User: What is the target, and where does the binder sit?

Advisor: It is V-type ATP synthase subunit F from Thermoproteota. The site is a largely hydrophobic surface of helices, strands and loops, with some charged side chains. All structures and binding effects here are computed, not measured.

User: The target sequence is: MPASGSQYNTIFKSIWLRGLSRDHSLSEKRIAVIADEYVATAFKIIGVESYVVKNAGEAALKLRELLKREDIGIIFVASEFFDSKEVEDIVKLAKREKPEILVSKLPTPRNPGKPIDMRKKLLQALGIG

The starting 63-residue minibinder is: EENRFHIEAIAVAMYFSGFSPEEIVKILRRAKGKSPEKLERVFEIFVSSPSPFSFEEIQEMLD

In silico complex, binder last:
Amino acid sequence: MPASGSQYNTIFKSIWLRGLSRDHSLSEKRIAVIADEYVATAFKIIGVESYVVKNAGEAALKLRELLKREDIGIIFVASEFFDSKEVEDIVKLAKREKPEILVSKLPTPRNPGKPIDMRKKLLQALGIG
Amino acid sequence: EENRFHIEAIAVAMYFSGFSPEEIVKILRRAKGKSPEKLERVFEIFVSSPSPFSFEEIQEMLD
């Protein structure tokens, strides 16, 4: 089966599998979301820890705070903030200092305005495994 | 059985697939306490999306 082009689904699969192989330690971790008011509110309703930010600078500050947490396994940052220099610098720092925490982009369904075609992308990713 | 990370991962996968927050809450409520194997099966469905299953079918699979 062809692999997905979406790093989002590949990252999820990889972390899910690592969690299973690492003596379930990841199963006790949290996911946190950093996004604009609309997206962060949706995740608050869902019950996933989320933080409203208005710009990339605020996203970077919140990301630094969350990287100090020991109970977080993944931090998703909305794509409009993830692509900034401020956040990029912190992601590089996180890879060196906190490799156990994954920081990843969270694309929103509304931007580009429609659901991502996950089946095709997942088939691409699974073509490797 | 507490699988908080996997429950939250399913929530993010559902959001990415275009499900509404209300729909996601309903699925997560039913997913609590299910075995890790069942949760993995649910996750694989969403990871392989677009989902071949309706919202109602997913709820039935968690029962």

Binder F5 touches target I15, L26, I31 and I74, H6 and A9 touch target W16, and E44 salt-bridges target K13. Is the mutant F5A, H6Y, A9T, E44N an upgrade?

Advisor: No, it is a large predicted downgrade, with no reliable placement. Losing the phenyl ring and salt bridge may contribute, though simultaneous edits obscure the cause.

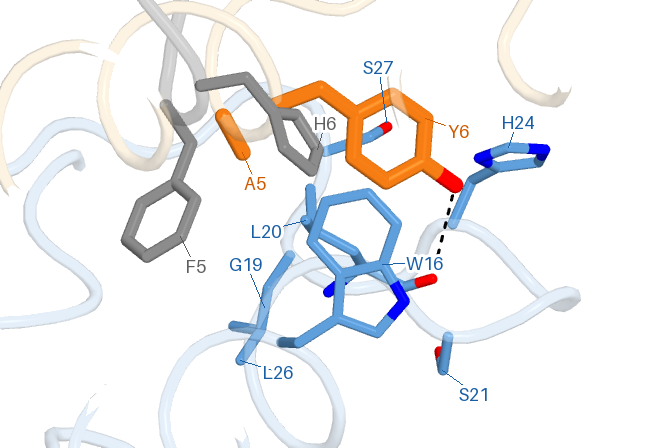
F5A and H6Y near target W16 and S27, with old side chains gray, new ones orange and target residues blue. Only one of the repeated predictions is pictured each time, with dashes for its possible hydrogen bonds; the text goes by what most predictions agree on, which may be fewer bonds.

User: Binder E8 salt-bridges target R30 and hydrogen-bonds to target I31's backbone, L28 grazes target I46, and F43 contacts target F12 and W16. Is E8R, L28I, F43P predicted to bind more strongly?

Advisor: No, far more weakly, with no settled pose predicted. Arginine could repel target R30, and proline could disrupt binder helix 3.

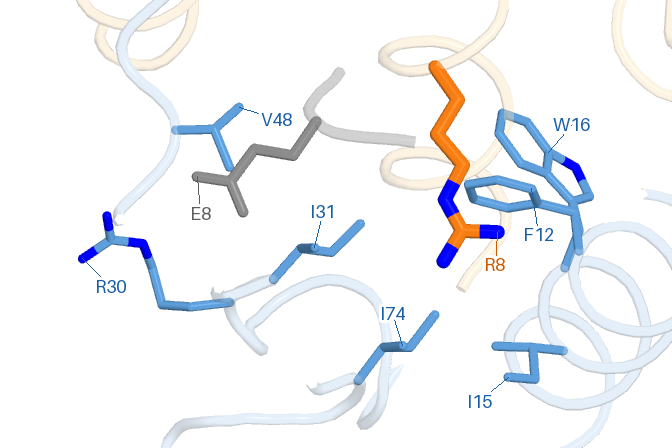
E8R near target R30 and I31.

User: What does E8R do alongside F16W and I24V? Binder F16 rests against target Y8 and P107, and I24 against target I46.

Advisor: Predicted binding becomes much weaker, and docking is uncertain. The charge reversal is again a suspect, as is tryptophan's bulk.

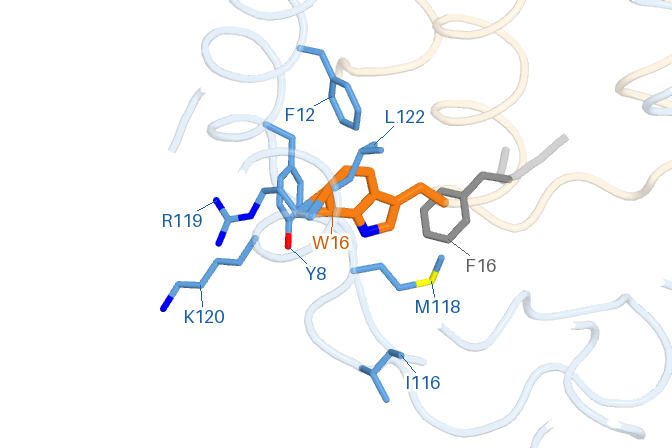
F16W near target Y8 and F12.

User: Predict complex formation for F16Y, E40D, E44Y, S49W. Binder F16, E40 and E44 meet target Y8, W16 and K13 respectively; S49 has no stable partner.

Advisor: It is predicted to be strongly disfavoured. No dependable pose emerges; burying a hydroxyl or losing the salt bridge might be costly.

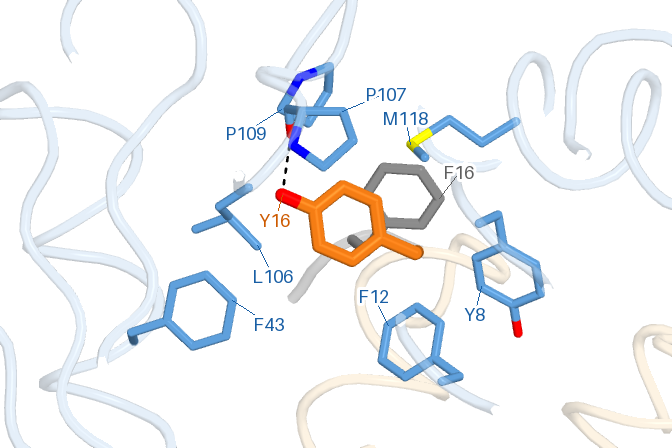
F16Y near target Y8 and P107.

User: Is F16Y an upgrade with I24L and L28Y, which replace two neighbours of target I46?

Advisor: No, it is a steep predicted downgrade without a clear pose. Both F16Y mutants fare poorly, hinting that the hydroxyl is unwelcome, but neither isolates it.

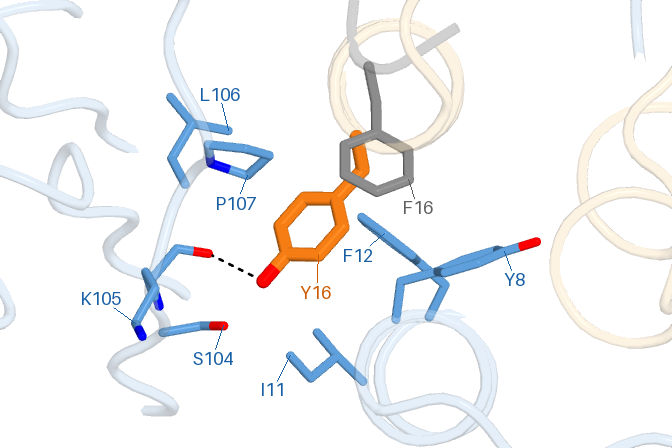
F16Y near target F12 and L106.

User: Should F5I, A13Y, V25L, F46M bind more strongly? Binder F5 contacts target I31 and V25 target I46, while A13 and F46 brush target F12 and L122.

Advisor: No, modelled binding is far weaker, and the placement is unresolved. Isoleucine may fill the ring's space poorly, and tyrosine may crowd the interface.

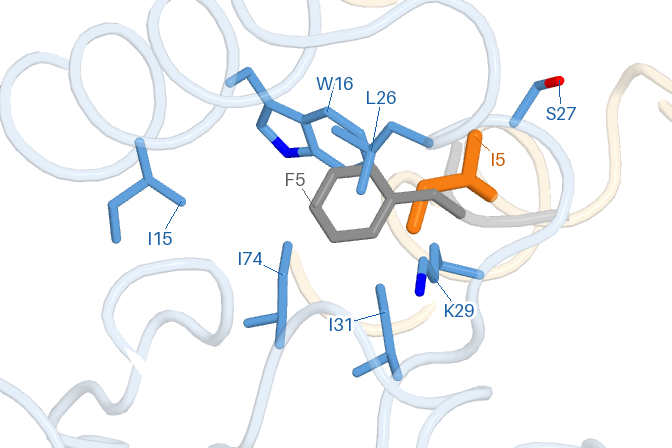
F5I near target L26, I31 and I74.

User: Binder H6, E40 and F43 all touch target W16. What follows from H6Y, E40R, F43L?

Advisor: Predicted binding is about unchanged, so the start remains the baseline. In a shifted pose, Y6 touches target S27, R40 reaches target L20 and H24, and L43 keeps target W16. Binder V47 gains that tryptophan as I10 loses it, so gains may offset losses.

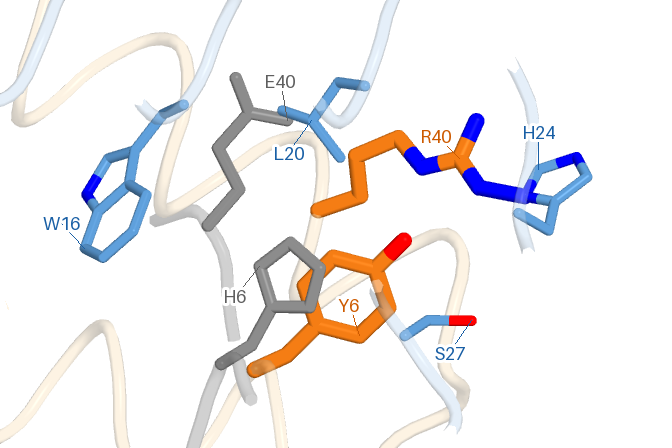
H6Y and E40R near target L20, H24 and S27.

User: How should F46M, V47F, P50Y affect complex formation? Binder F46 and V47 skim target L122 and N9; P50 makes no lasting contact.

Advisor: It is predicted to be heavily disfavoured, with no trustworthy pose. The sparse original contacts don't explain why.

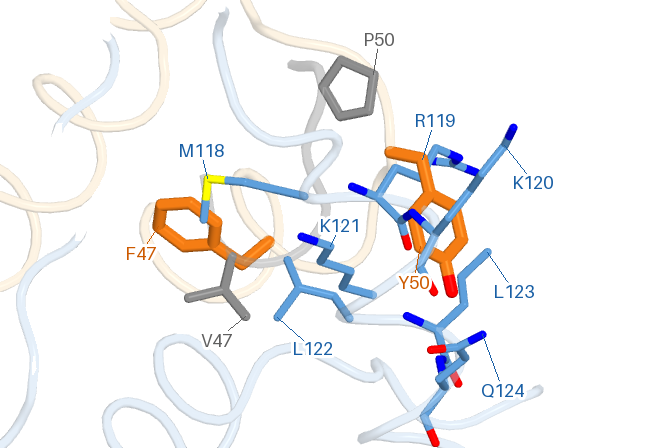
V47F and P50Y near target M118 and L122.

User: Is E2A, A13L, F16M, E40R an upgrade? Binder E2 has no steady partner, A13 grazes target F12, F16 meets target Y8 and P107, and E40 target W16.

Advisor: Yes, a large predicted upgrade, and all four edits enter the baseline. The pose shifts: L13 presses on target F12, and M16 reaches target Y8, F12, L106 and P107. Binder A2 and R40 make little contact. Leucine plausibly fills a gap while flexible methionine adapts to the nonpolar surface, though neither is tested alone.

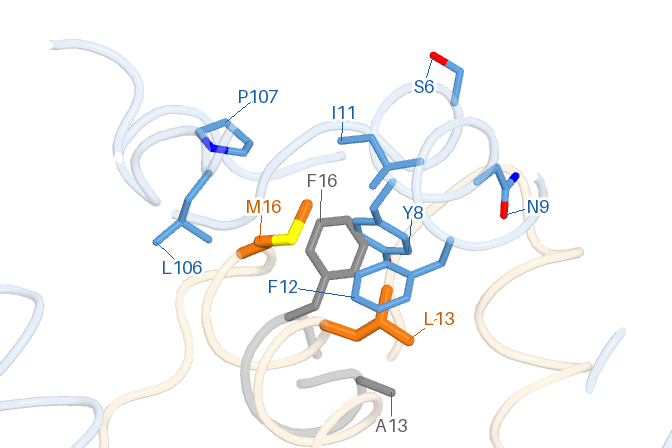
F16M and A13L near target Y8, F12 and L106.

User: Now binder A2 brushes target S27, E44 lies against target W16, and S54 and E57 lack stable contacts. Is A2L, E44L, S54A, E57D expected to bind more strongly?

Advisor: No, it is expected to bind more weakly. The pose moves, yet L44 keeps target W16 and binder M16 gains target I11. The contacts leave the decline unexplained.

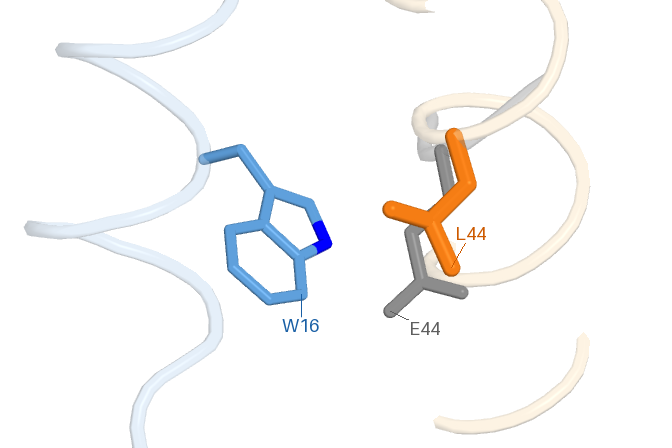
E44L near target W16.

User: What consequence does E1K, M16L, V47A, P52E have? Binder M16 and V47 both touch target F12, E1 grazes target S27, and P52 has no regular partner.

Advisor: Computed binding becomes weaker. L16 keeps methionine's partners, but A47 loses contact, and the shift takes binder P21 off target A42 and I46. Reduced hydrophobic packing may be responsible.

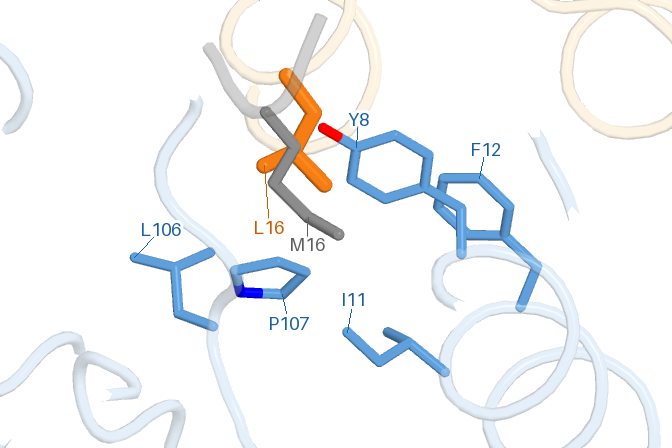
M16L near target Y8, F12 and L106.

User: Predict complex formation for E1S, Y15F, P21V. Binder E1 skims target S27, Y15 contacts target V39, F43 and P109, and P21 target A42 and I46.

Advisor: It is predicted to be favoured, and this mutant becomes the baseline. F15 keeps the same partners, V21 adds target I45, and S1 stays peripheral. Binder V12 also gains target F43. Dropping the hydroxyl and adding valine probably suit this nonpolar patch.

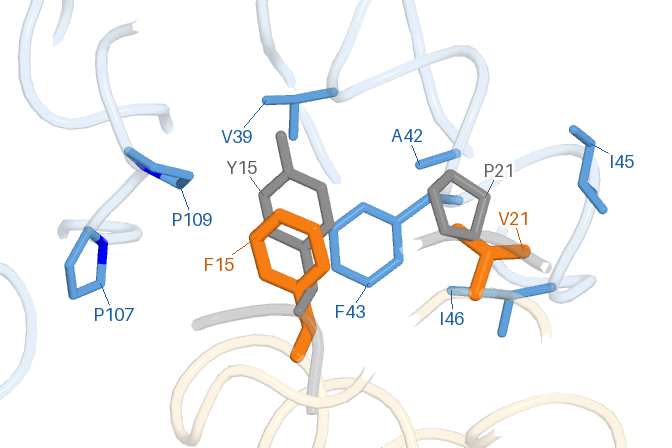
Y15F and P21V near target V39, F43 and I45.

User: Is F5L, S17H, F43L, V47I an upgrade? Binder F5 meets target L26, I31 and I74, F43 and V47 share target F12, and S17 lacks consistent contact.

Advisor: No, it is a severe predicted downgrade, with no convincing pose. F43L is tolerated in an earlier mutant, so suspicion leans toward the other edits, including another loss of the F5 ring.

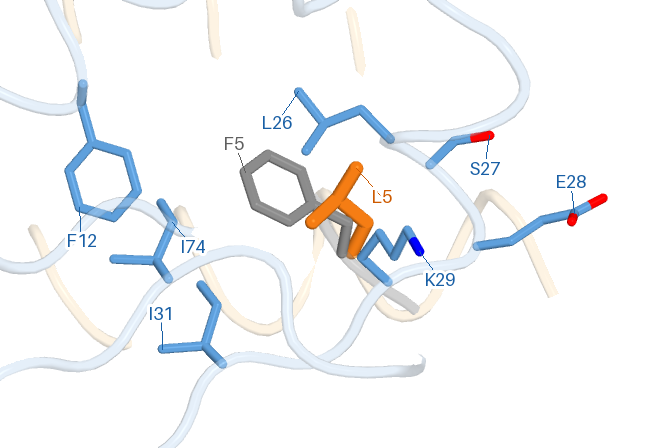
F5L near target L26, I31 and I74.

User: Should R4S, V21T, F43H, S48D bind more strongly? The original residues touch target R30, I45, F12 and W16 respectively.

Advisor: No, predicted binding is far weaker. The binder repositions: S4 only grazes target S27, T21 and D48 lose steady contact, and H43 meets target L102 and hydrogen-bonds to target S104. Added polarity likely suits the hydrophobic site poorly.

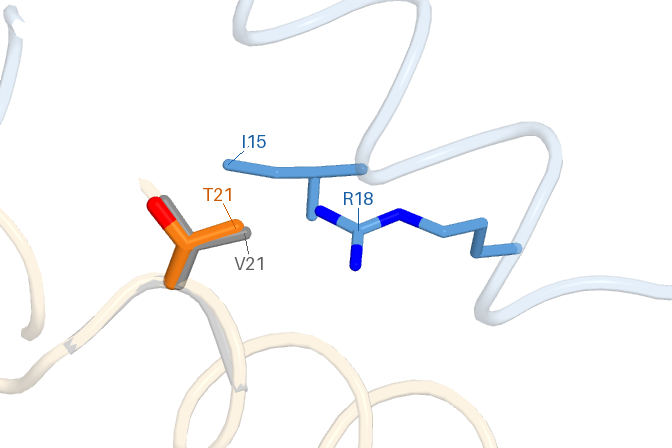
V21T with target I15 and R18.

User: Binder R4 lies close to the like-charged target R30, while I24 and, faintly, L28 touch target I46. What does R4E, I24Y, L28I do?

Advisor: Modelled binding becomes much weaker, with no reliable docking. Glutamate might attract target R30, but any benefit could be outweighed by tyrosine crowding target I46.

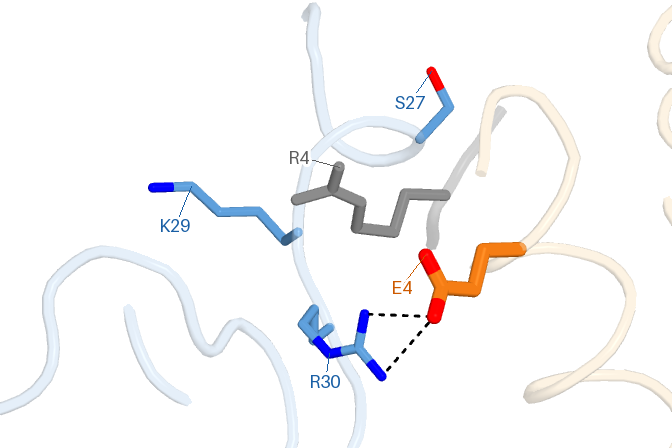
R4E near target K29 and R30.

User: Predict complex formation for R4E with A2D and F15L. Binder A2 brushes target S27, and F15 covers target V39, F43 and P109.

Advisor: It is predicted to be strongly disfavoured, leaving the pose undefined. Leucine may underfill the ring's space, or R4E itself may hurt in both mutants.

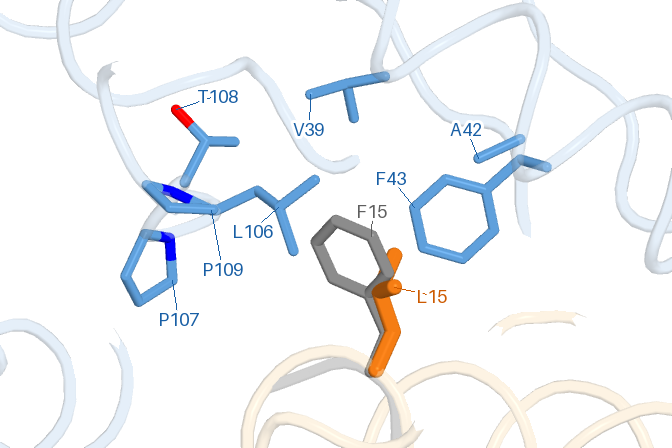
F15L near target V39, F43 and P109.

User: Is R4L, E44I, P50S an upgrade? Binder R4 touches target R30. E44 now contacts target W16, hydrogen-bonds to target S21 and salt-bridges target R22, while P50 makes a backbone hydrogen bond to target S4.

Advisor: No, it is a predicted downgrade. In a shifted pose, L4 keeps target R30 and I44 keeps target W16, but S50 only skims the surface. Losing the salt bridge and hydrogen bonds may outweigh any relief from charge repulsion.

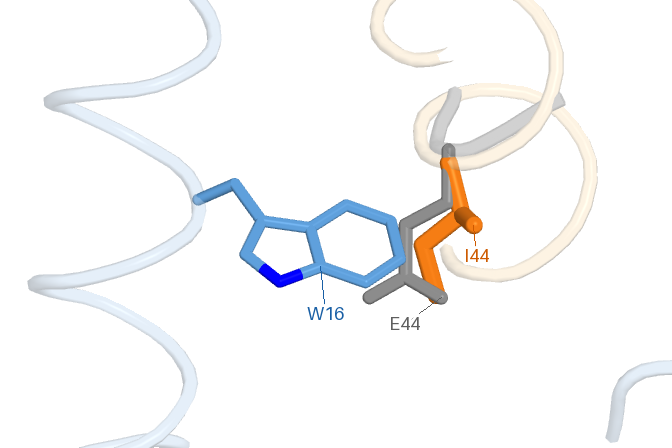
E44I near target W16.

User: Which design is best overall?

Advisor: The baseline carrying E1S, E2A, A13L, Y15F, F16M, P21V and E40R, predicted to bind far better than the start, with a confidently modelled interface: SANRFHIEAIAVLMFMSGFSVEEIVKILRRAKGKSPEKLRRVFEIFVSSPSPFSFEEIQEMLD

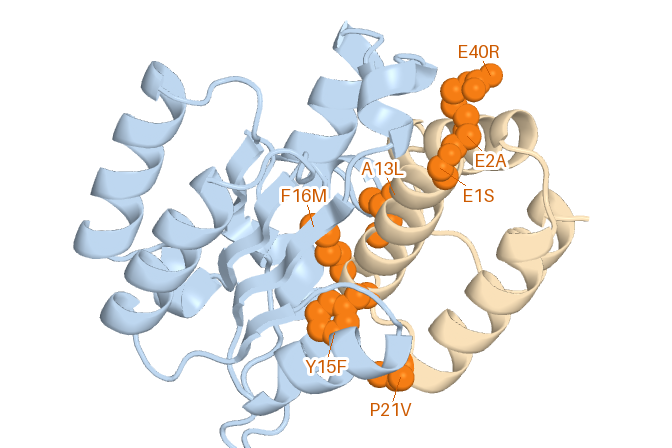
The final complex, with the target pale blue, the binder pale orange and changed side chains as orange spheres.

User: What does this target want from a binder?

Advisor: The predictions favour a hydrophobic face on binder helix 1. That means phenylalanine at 5 against target L26, I31 and I74, phenylalanine at 15 against target V39, F43 and P109, aliphatic V12 and L13 against target F12, and flexible M16 by target L106 and P107. On helix 2, compact nonpolar V21, I24 and V25 cover target I46. On helix 3, binder F43 and V47 meet target F12. Acidic E8 and E44 pair with target R30 and R22.

These preferences are inferred from grouped edits. The predictions argue against shrinking the rings at binder 5 and 15, placing bulky aromatics at 13, 16 or 24, making 21 and 43 polar, putting proline within helix 3, or giving up the glutamates at 8 and 44.